User: How does this starting nanobody sit on its target, a flavin reductase family protein from Eubacteriales?

Target: MHTFQKKDKTVLTMNPFDKIGKQWMLITSGDEDKANTMTASWGGVGVLWGSDVVYIFVRQSRYTKEFIDKTGHFSISFLGEEYRKALQHLGTVSGRDGDKISEAGVSVAYENGIPYIDEAELVLTCTALSATDITMDQMLDAEIEPKWYADGDLHTMYVGKIEEILVR

Nanobody: QVQLVESGGGLVQAGGSLRLSCAASGSTDDVALEGWYRQAPGKQRELVATISVLGIIKYADSVKGRFTISRDNAKNTVYLQMNSLKPEDTAVYYCRHDLWVDGRLLSYWGQGTQVTVSS

Predicted starting complex, target first:
Amino acid sequence: MHTFQKKDKTVLTMNPFDKIGKQWMLITSGDEDKANTMTASWGGVGVLWGSDVVYIFVRQSRYTKEFIDKTGHFSISFLGEEYRKALQHLGTVSGRDGDKISEAGVSVAYENGIPYIDEAELVLTCTALSATDITMDQMLDAEIEPKWYADGDLHTMYVGKIEEILVR
Amino acid sequence: QVQLVESGGGLVQAGGSLRLSCAASGSTDDVALEGWYRQAPGKQRELVATISVLGIIKYADSVKGRFTISRDNAKNTVYLQMNSLKPEDTAVYYCRHDLWVDGRLLSYWGQGTQVTVSS
Repeated sequence: MHTFQKKDKTVLTMNPFDKIGKQWMLITSGDEDKANTMTASWGGVGVLWGSDVVYIFVRQSRYTKEFIDKTGHFSISFLGEEYRKALQHLGTVSGRDGDKISEAGVSVAYENGIPYIDEAELVLTCTALSATDITMDQMLDAEIEPKWYADGDLHTMYVGKIEEILVR
Repeated sequence: QVQLVESGGGLVQAGGSLRLSCAASGSTDDVALEGWYRQAPGKQRELVATISVLGIIKYADSVKGRFTISRDNAKNTVYLQMNSLKPEDTAVYYCRHDLWVDGRLLSYWGQGTQVTVSS
């Protein structure tokens, strides 16, 4: 188990376009019986409903969605460049088959019952505040649906309250 | 965009061997999974073997012990060594790469190469 320090939100001085869009995230959810993770490059951080929050987008078909819906919590883990291939691997569509976390050479740890990836440099543990299904009838840009949703597998947006920030 | 070109197919007697090659060109920076699929006439395309960016290999049960997938990173090429071939291995063999593109995992396919195993 790696050593982390709990920090205040003021240490989040990152550029979210680089952190989320280029470094990518591992979104992890589950309990001590079972956890699952997925690679994601879409999301955001902000303030909503008086809380510091993250915005994550999970396709409705993804295995990880079942864990978030069941447990009501998730984590966001940012890993260093040495784990880039692990992130590429963890995003494969075969995530229901076997233990892809162990295959990727990473491990699950827990903070207040919320699973996260122990090899991360930065961890945000979150409680899900809302789940909103993306629908096509509200898209103002007509190119979104054919580009991103031609197969009909839409995203659910989760708003997560940031509970703990773990930095190493 | 990636282009995949298969080669090495042909006609072989049962018990024989063939080696398939899949050469990739174009942008491959975010490859997650590479593999081989096959499709016999009138049947659905089925998985044969995969190798991930981490080198993790999986095989279909029907080919375990007979087929070996490998990668030459310098040539950007994936191989399928097929030994102890059986008539039921007759199919068009397709190379597939799964790549991350703008937050989506997309699959790219080659044109296929015919493998025919005579009894």

Reply: The structures and binding effects here are all computed, and none has been measured. Numbering runs sequentially along each chain, with no antibody scheme. CDR1 lies against the target's Q88 and T92. CDR2 covers the helical surface around target K85 and H89, with binder K58 forming a salt bridge to target E103. In CDR3, W100 nestles against the target's W24, T39, Q88 and G91, and the loop continues toward target W42 and W148. The best design so far serves as each candidate's parent.

User: What happens with L33I, I56V and G103D?

Reply: This candidate comes out ahead in the prediction and becomes the parent. Binder G103 only grazes the target, whereas the aspartate hydrogen-bonds to target S41, W42 and H155, plausibly anchoring CDR3. Binder I33 adds target V93 to its T92 contact, and V56 keeps the isoleucine's partners. The credit could lie with any of them.

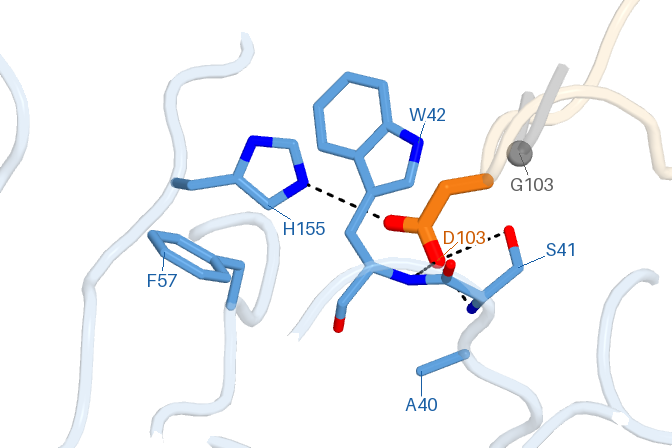
G103D near target S41, W42 and H155, with the old residue gray, the new orange and the target blue. Here and below, any dashes link polar atoms that lie close in one sampled model; the text follows the consensus of the predictions, so the two can differ.

User: And D29E, D102Q and L105A?

Reply: Computed binding goes up, and all three carry forward. Binder Q102 still touches target W148, and its neutral amide hydrogen-bonds to W42. Neighboring D103 trades its bonds with target S41 for a salt bridge to R59. Binder E29 and A105 retain their predecessors' contacts.

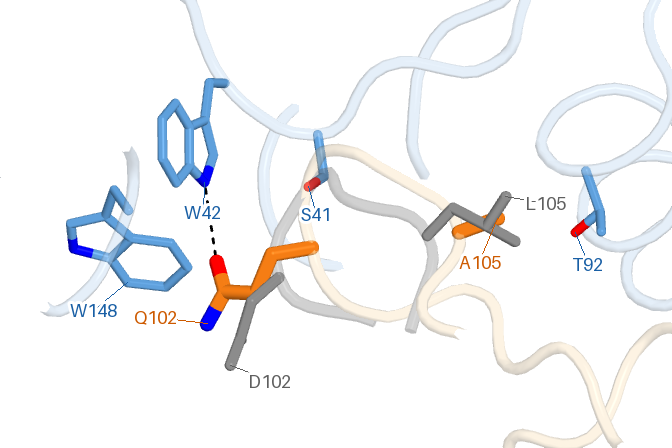
D102Q and L105A with target S41, W42, T92 and W148.

User: What about E29R, W100L and R104G?

Reply: A large predicted loss, so the parent stays. Binder L100 still reaches target W24, T39 and G91, but may fill that space less well than tryptophan's broad ring. Binder R29 pairs with target E81 while approaching the like-charged R84, and G104 hardly reaches the target.

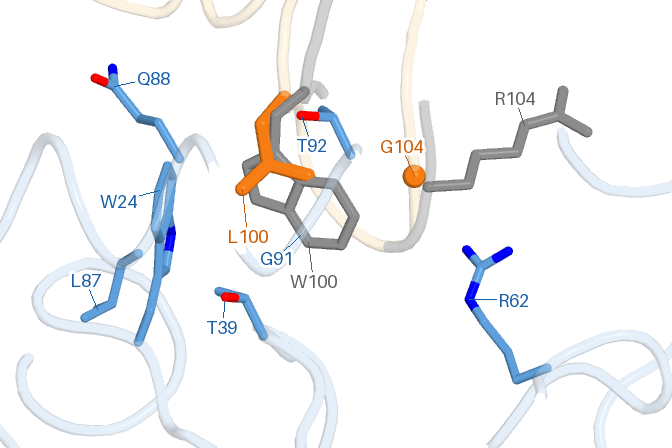
W100L and R104G with target W24, T39, R62 and G91.

User: How do W100S and R104Q fare?

Reply: They come out far behind in the prediction. Binder S100 touches only target Q88, giving up W24, T39 and G91. Q104 removes a potential repulsion with target R59, but binder Q102's hydrogen bonds and D103's salt bridge disappear. Shrinking W100 again looks costly, though it never changes alone.

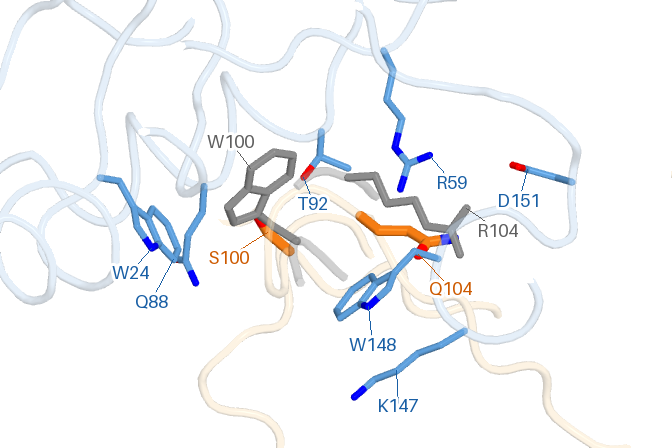
W100S and R104Q with target W24, R59, Q88 and W148.

User: What do L54A, K58P and Q102Y do?

Reply: The candidate is predicted to bind more weakly. Binder L54 rests on target K85, A86, H89 and A104, a patch that alanine cannot reach. Proline erases the salt bridge to target E103, and Y102 leans on target W42 without glutamine's hydrogen bond to it.

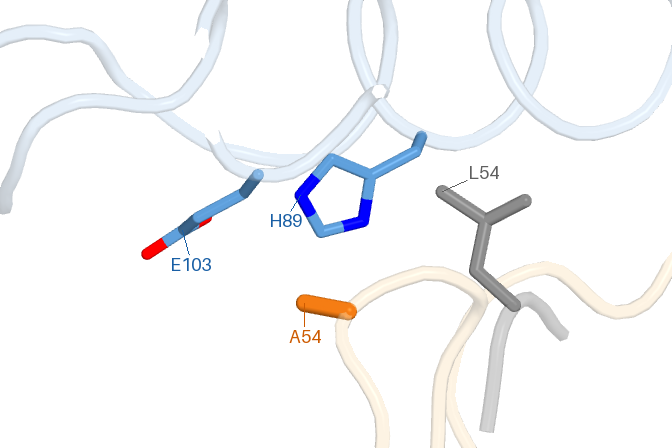
L54A near target H89 and E103, with the old binder laid onto the new pose.

User: And S52Q, D103S and A105Q?

Reply: Computed binding drops sharply. The candidate cannot be placed on the target reliably, so its contacts are unknown. In the parent, binder S52 hydrogen-bonds to target H89, D103 engages R59 and H155, and A105 touches T92.

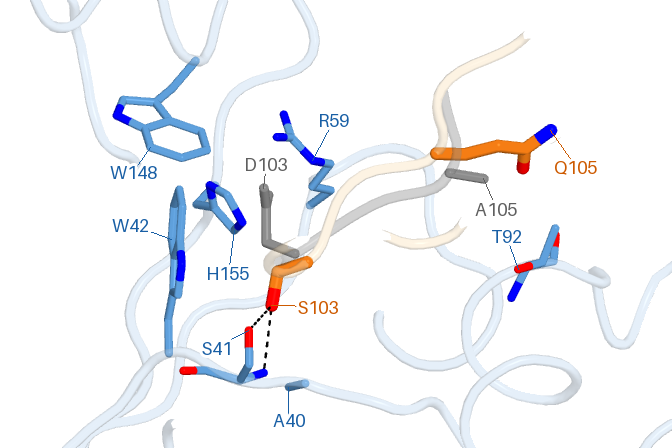
D103S and A105Q with target W42, R59, T92 and H155.

User: What is the result of I33Y with D103G?

Reply: It is predicted to bind much more weakly. Without the binder's carboxylate, the links to target R59 and H155 vanish, and neighboring Q102 loses its hydrogen bonds too. The bulkier Y33 keeps target V93 but leaves T92.

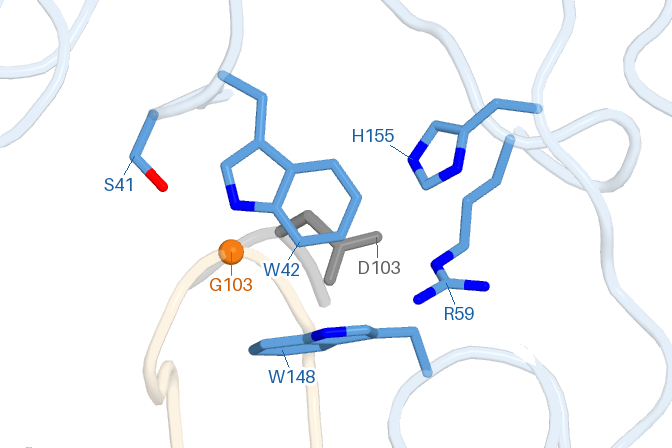
D103G with target S41, W42, R59 and H155.

User: How about V31I and S107P?

Reply: A predicted gain, making this the new parent. The contacts do not explain it: binder residue 31 just brushes target Q88 either way, and 107 makes no lasting contact. Proline might stiffen the base of CDR3, but that is conjecture.

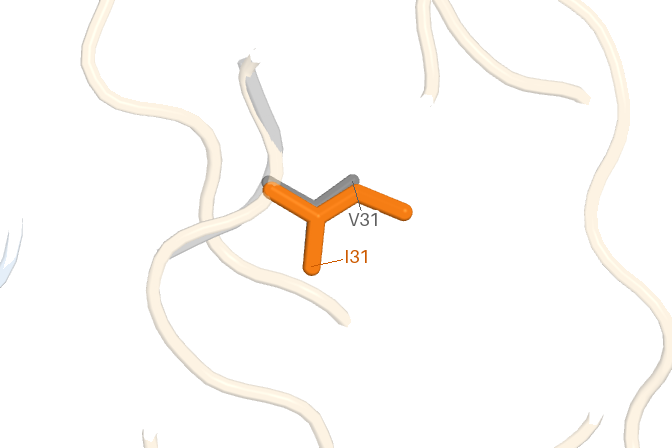
V31I, with no target residue close enough to draw.

User: And I31W, D98R and R104S?

Reply: These fall far behind in the prediction. The nanobody shifts, and its E29 and A32 let go of target Q88. Binder W31 and R98 find no stable partner, while S104 touches target W42 instead of bonding to W148's backbone as arginine does.

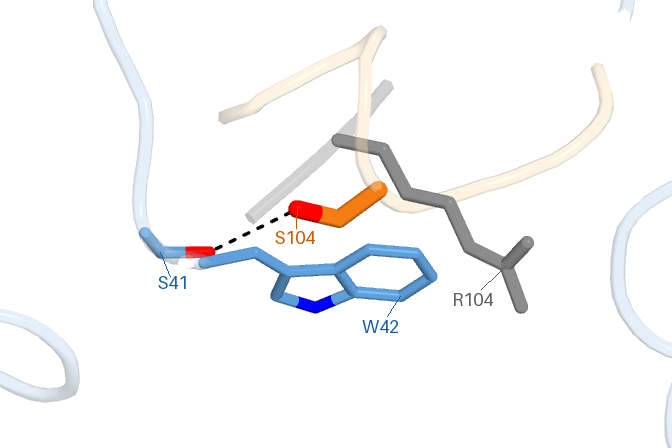
R104S near target S41 and W42, with the old binder laid onto the new pose.

User: What comes of Q102R, D103G and L106E?

Reply: Computed binding goes down steeply. Binder R102 keeps target W148 but loses the bonds to S41 and W42, and glycine again forfeits R59 and H155. Binder residue 106 stays off the interface, so the loop's lost polar contacts are the likelier cause.

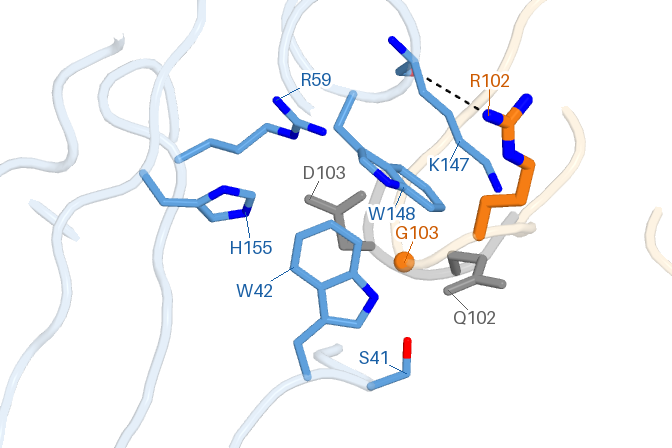
Q102R and D103G with target S41, W42, R59 and H155.

User: What about Q102F, D103G and A105W?

Reply: The predicted loss is large. Binder F102 meets target W148 but lacks glutamine's hydrogen-bonding amide, and G103 only skims S41. Despite its size, binder W105 finds no partner beyond target T92, which alanine already touches.

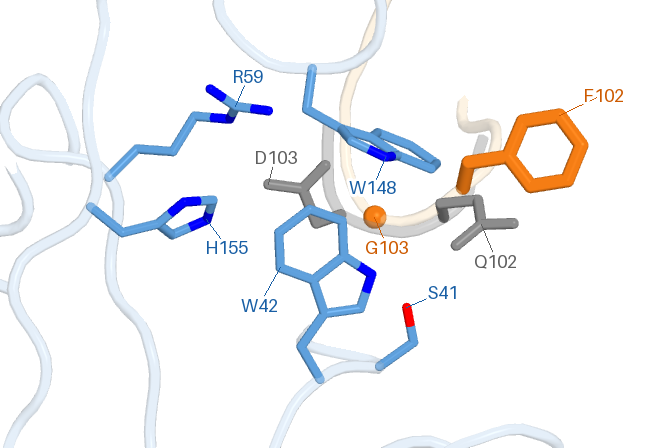
Q102F and D103G with target S41, W42, W148 and H155.

User: How do I33L, V101E and L106N compare?

Reply: This candidate is predicted to bind more tightly and takes over as the parent. Binder L33 touches target T92 and V93 just as isoleucine does, and neither 101 nor 106 holds a contact before or after. The contacts leave the gain unexplained.

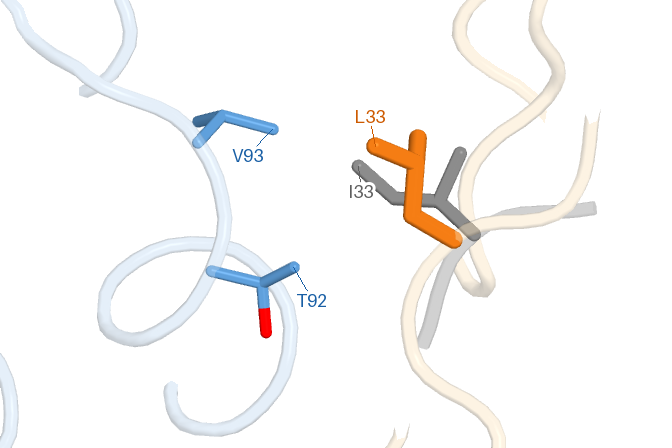
I33L with target T92 and V93.

User: And L33V, Q102V and D103H?

Reply: Computed binding falls a long way. In this parent, binder D103 hydrogen-bonds to target S41, W42 and H155. Histidine keeps W42 and reaches R59 and W148, but drops S41 and H155. The short valines also give ground, binder V33 losing target V93 and V102 losing W148.

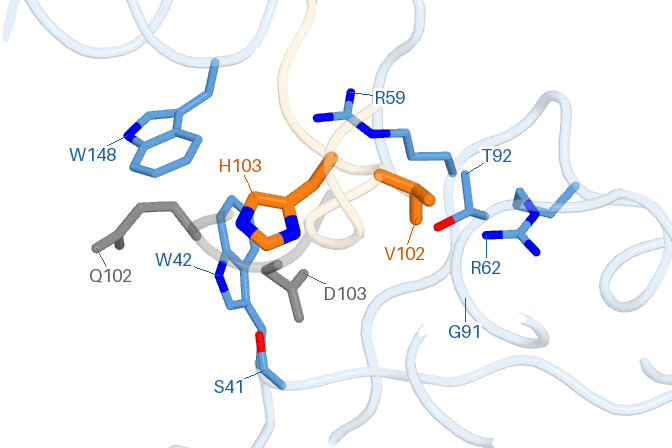
D103H and Q102V near target S41, W42 and W148, with the old binder laid onto the new pose.

User: What does L33F with V53I give?

Reply: It comes out behind in the prediction, for no reason evident in the contacts. Binder F33 retains target T92 and V93, while I53 adds Q88 and H89 to valine's K85. Touching more of the target need not mean fitting it better.

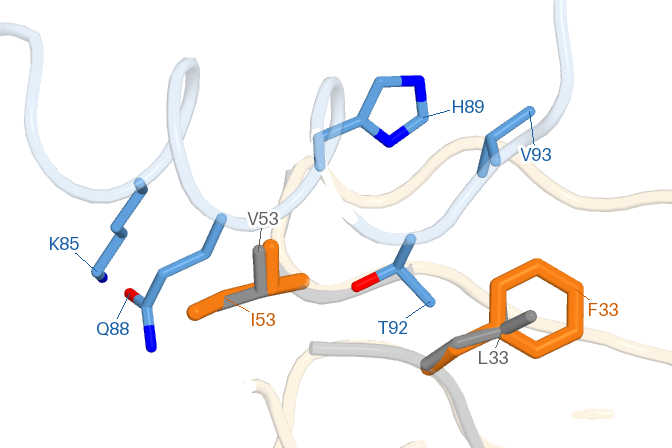
V53I and L33F with target K85, Q88, H89, T92 and V93.

User: How about V53R, V56I and K58R?

Reply: Much weaker binding is predicted. Binder R58 preserves the salt bridge to target E103 but loses lysine's bond to the D97 backbone. Binder R53 puts positive charge against target K85, which may be unfavorable, while I56 keeps valine's partners.

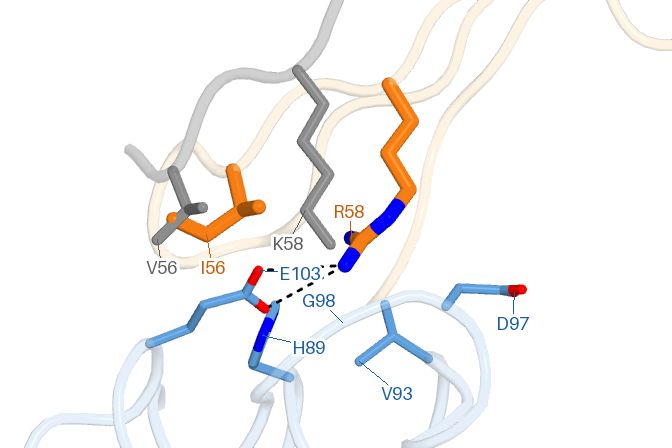
K58R and V56I with target H89, D97 and E103.

User: And I31L, A32L and D103L?

Reply: They bring a large predicted loss. Leucine resembles aspartate in shape, but its side chain cannot hydrogen-bond, and binder 103 loses target S41, W42 and H155. Binder L32 keeps target Q88 and T92 and L31 makes no lasting contact, while the pose shifts and E29 releases Q88.

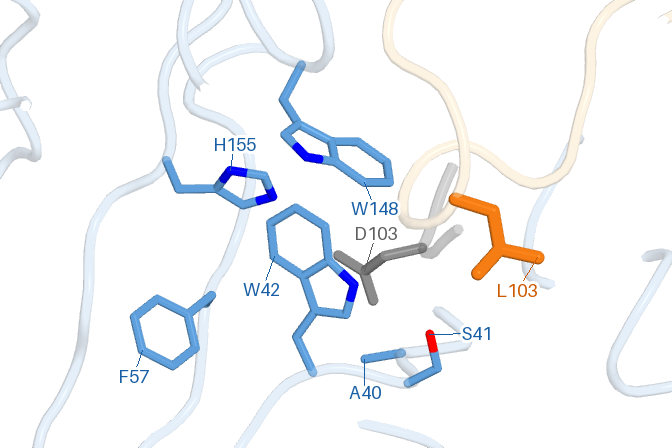
D103L with target S41, W42, W148 and H155.

User: What happens with G55D, Q102F and D103G?

Reply: Computed binding goes down, so the parent stays. Binder residue 55 remains out of contact, and F102 touches target W148 as glutamine does. G103 keeps only a backbone bond to target S41, making the missing carboxylate the likeliest explanation.

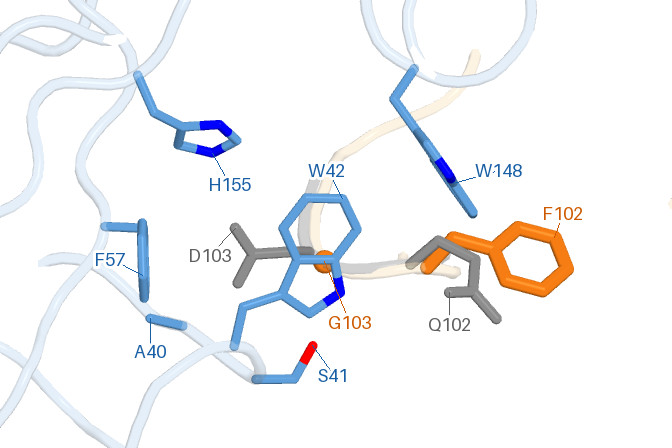
D103G and Q102F with target S41, W42, W148 and H155.

User: Which design is best overall?

Reply: The candidate that adds I33L, V101E and L106N, which is far ahead of the start in the prediction and has a confidently modelled interface. Its net substitutions are D29E, V31I, I56V, V101E, D102Q, G103D, L105A, L106N and S107P.

Final sequence: QVQLVESGGGLVQAGGSLRLSCAASGSTEDIALEGWYRQAPGKQRELVATISVLGVIKYADSVKGRFTISRDNAKNTVYLQMNSLKPEDTAVYYCRHDLWEQDRANPYWGQGTQVTVSS

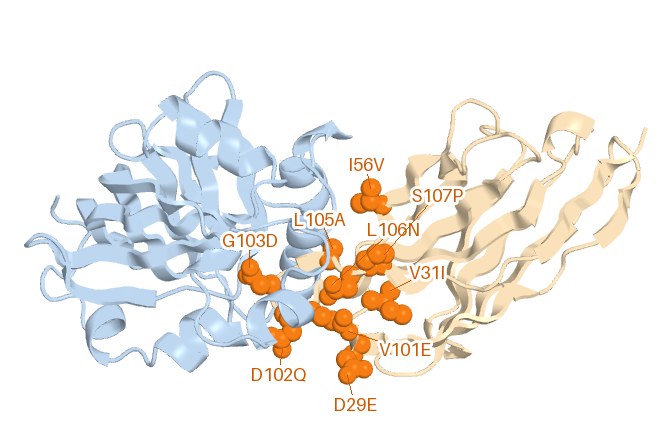
The final complex, with the target pale blue, the binder pale orange and side chains differing from the start as orange spheres.

User: What does this target want from a binder?

Reply: Since substitutions always come in groups, each preference is an inference. In CDR3, the predictions favor aspartate at 103, hydrogen-bonding around target S41, W42 and H155, and a large aromatic W100 against target W24, T39 and G91. They also favor binder Q102 beside target W148, a small A105, and R104, which ends up paired with target D151 despite the nearby R59.

Along the target's helices, they favor compact aliphatic side chains: binder leucine or isoleucine at 33 on T92 and V93, V53 on K85, L54 across A86 and H89, and V56 on H89. Binder S52 and K58 supply polar links to target H89 and E103.

What to avoid, by these predictions, is removing the binder's carboxylate at 103, shrinking W100 or L54, replacing K58 or R104, and putting aromatic rings at 33 or 102.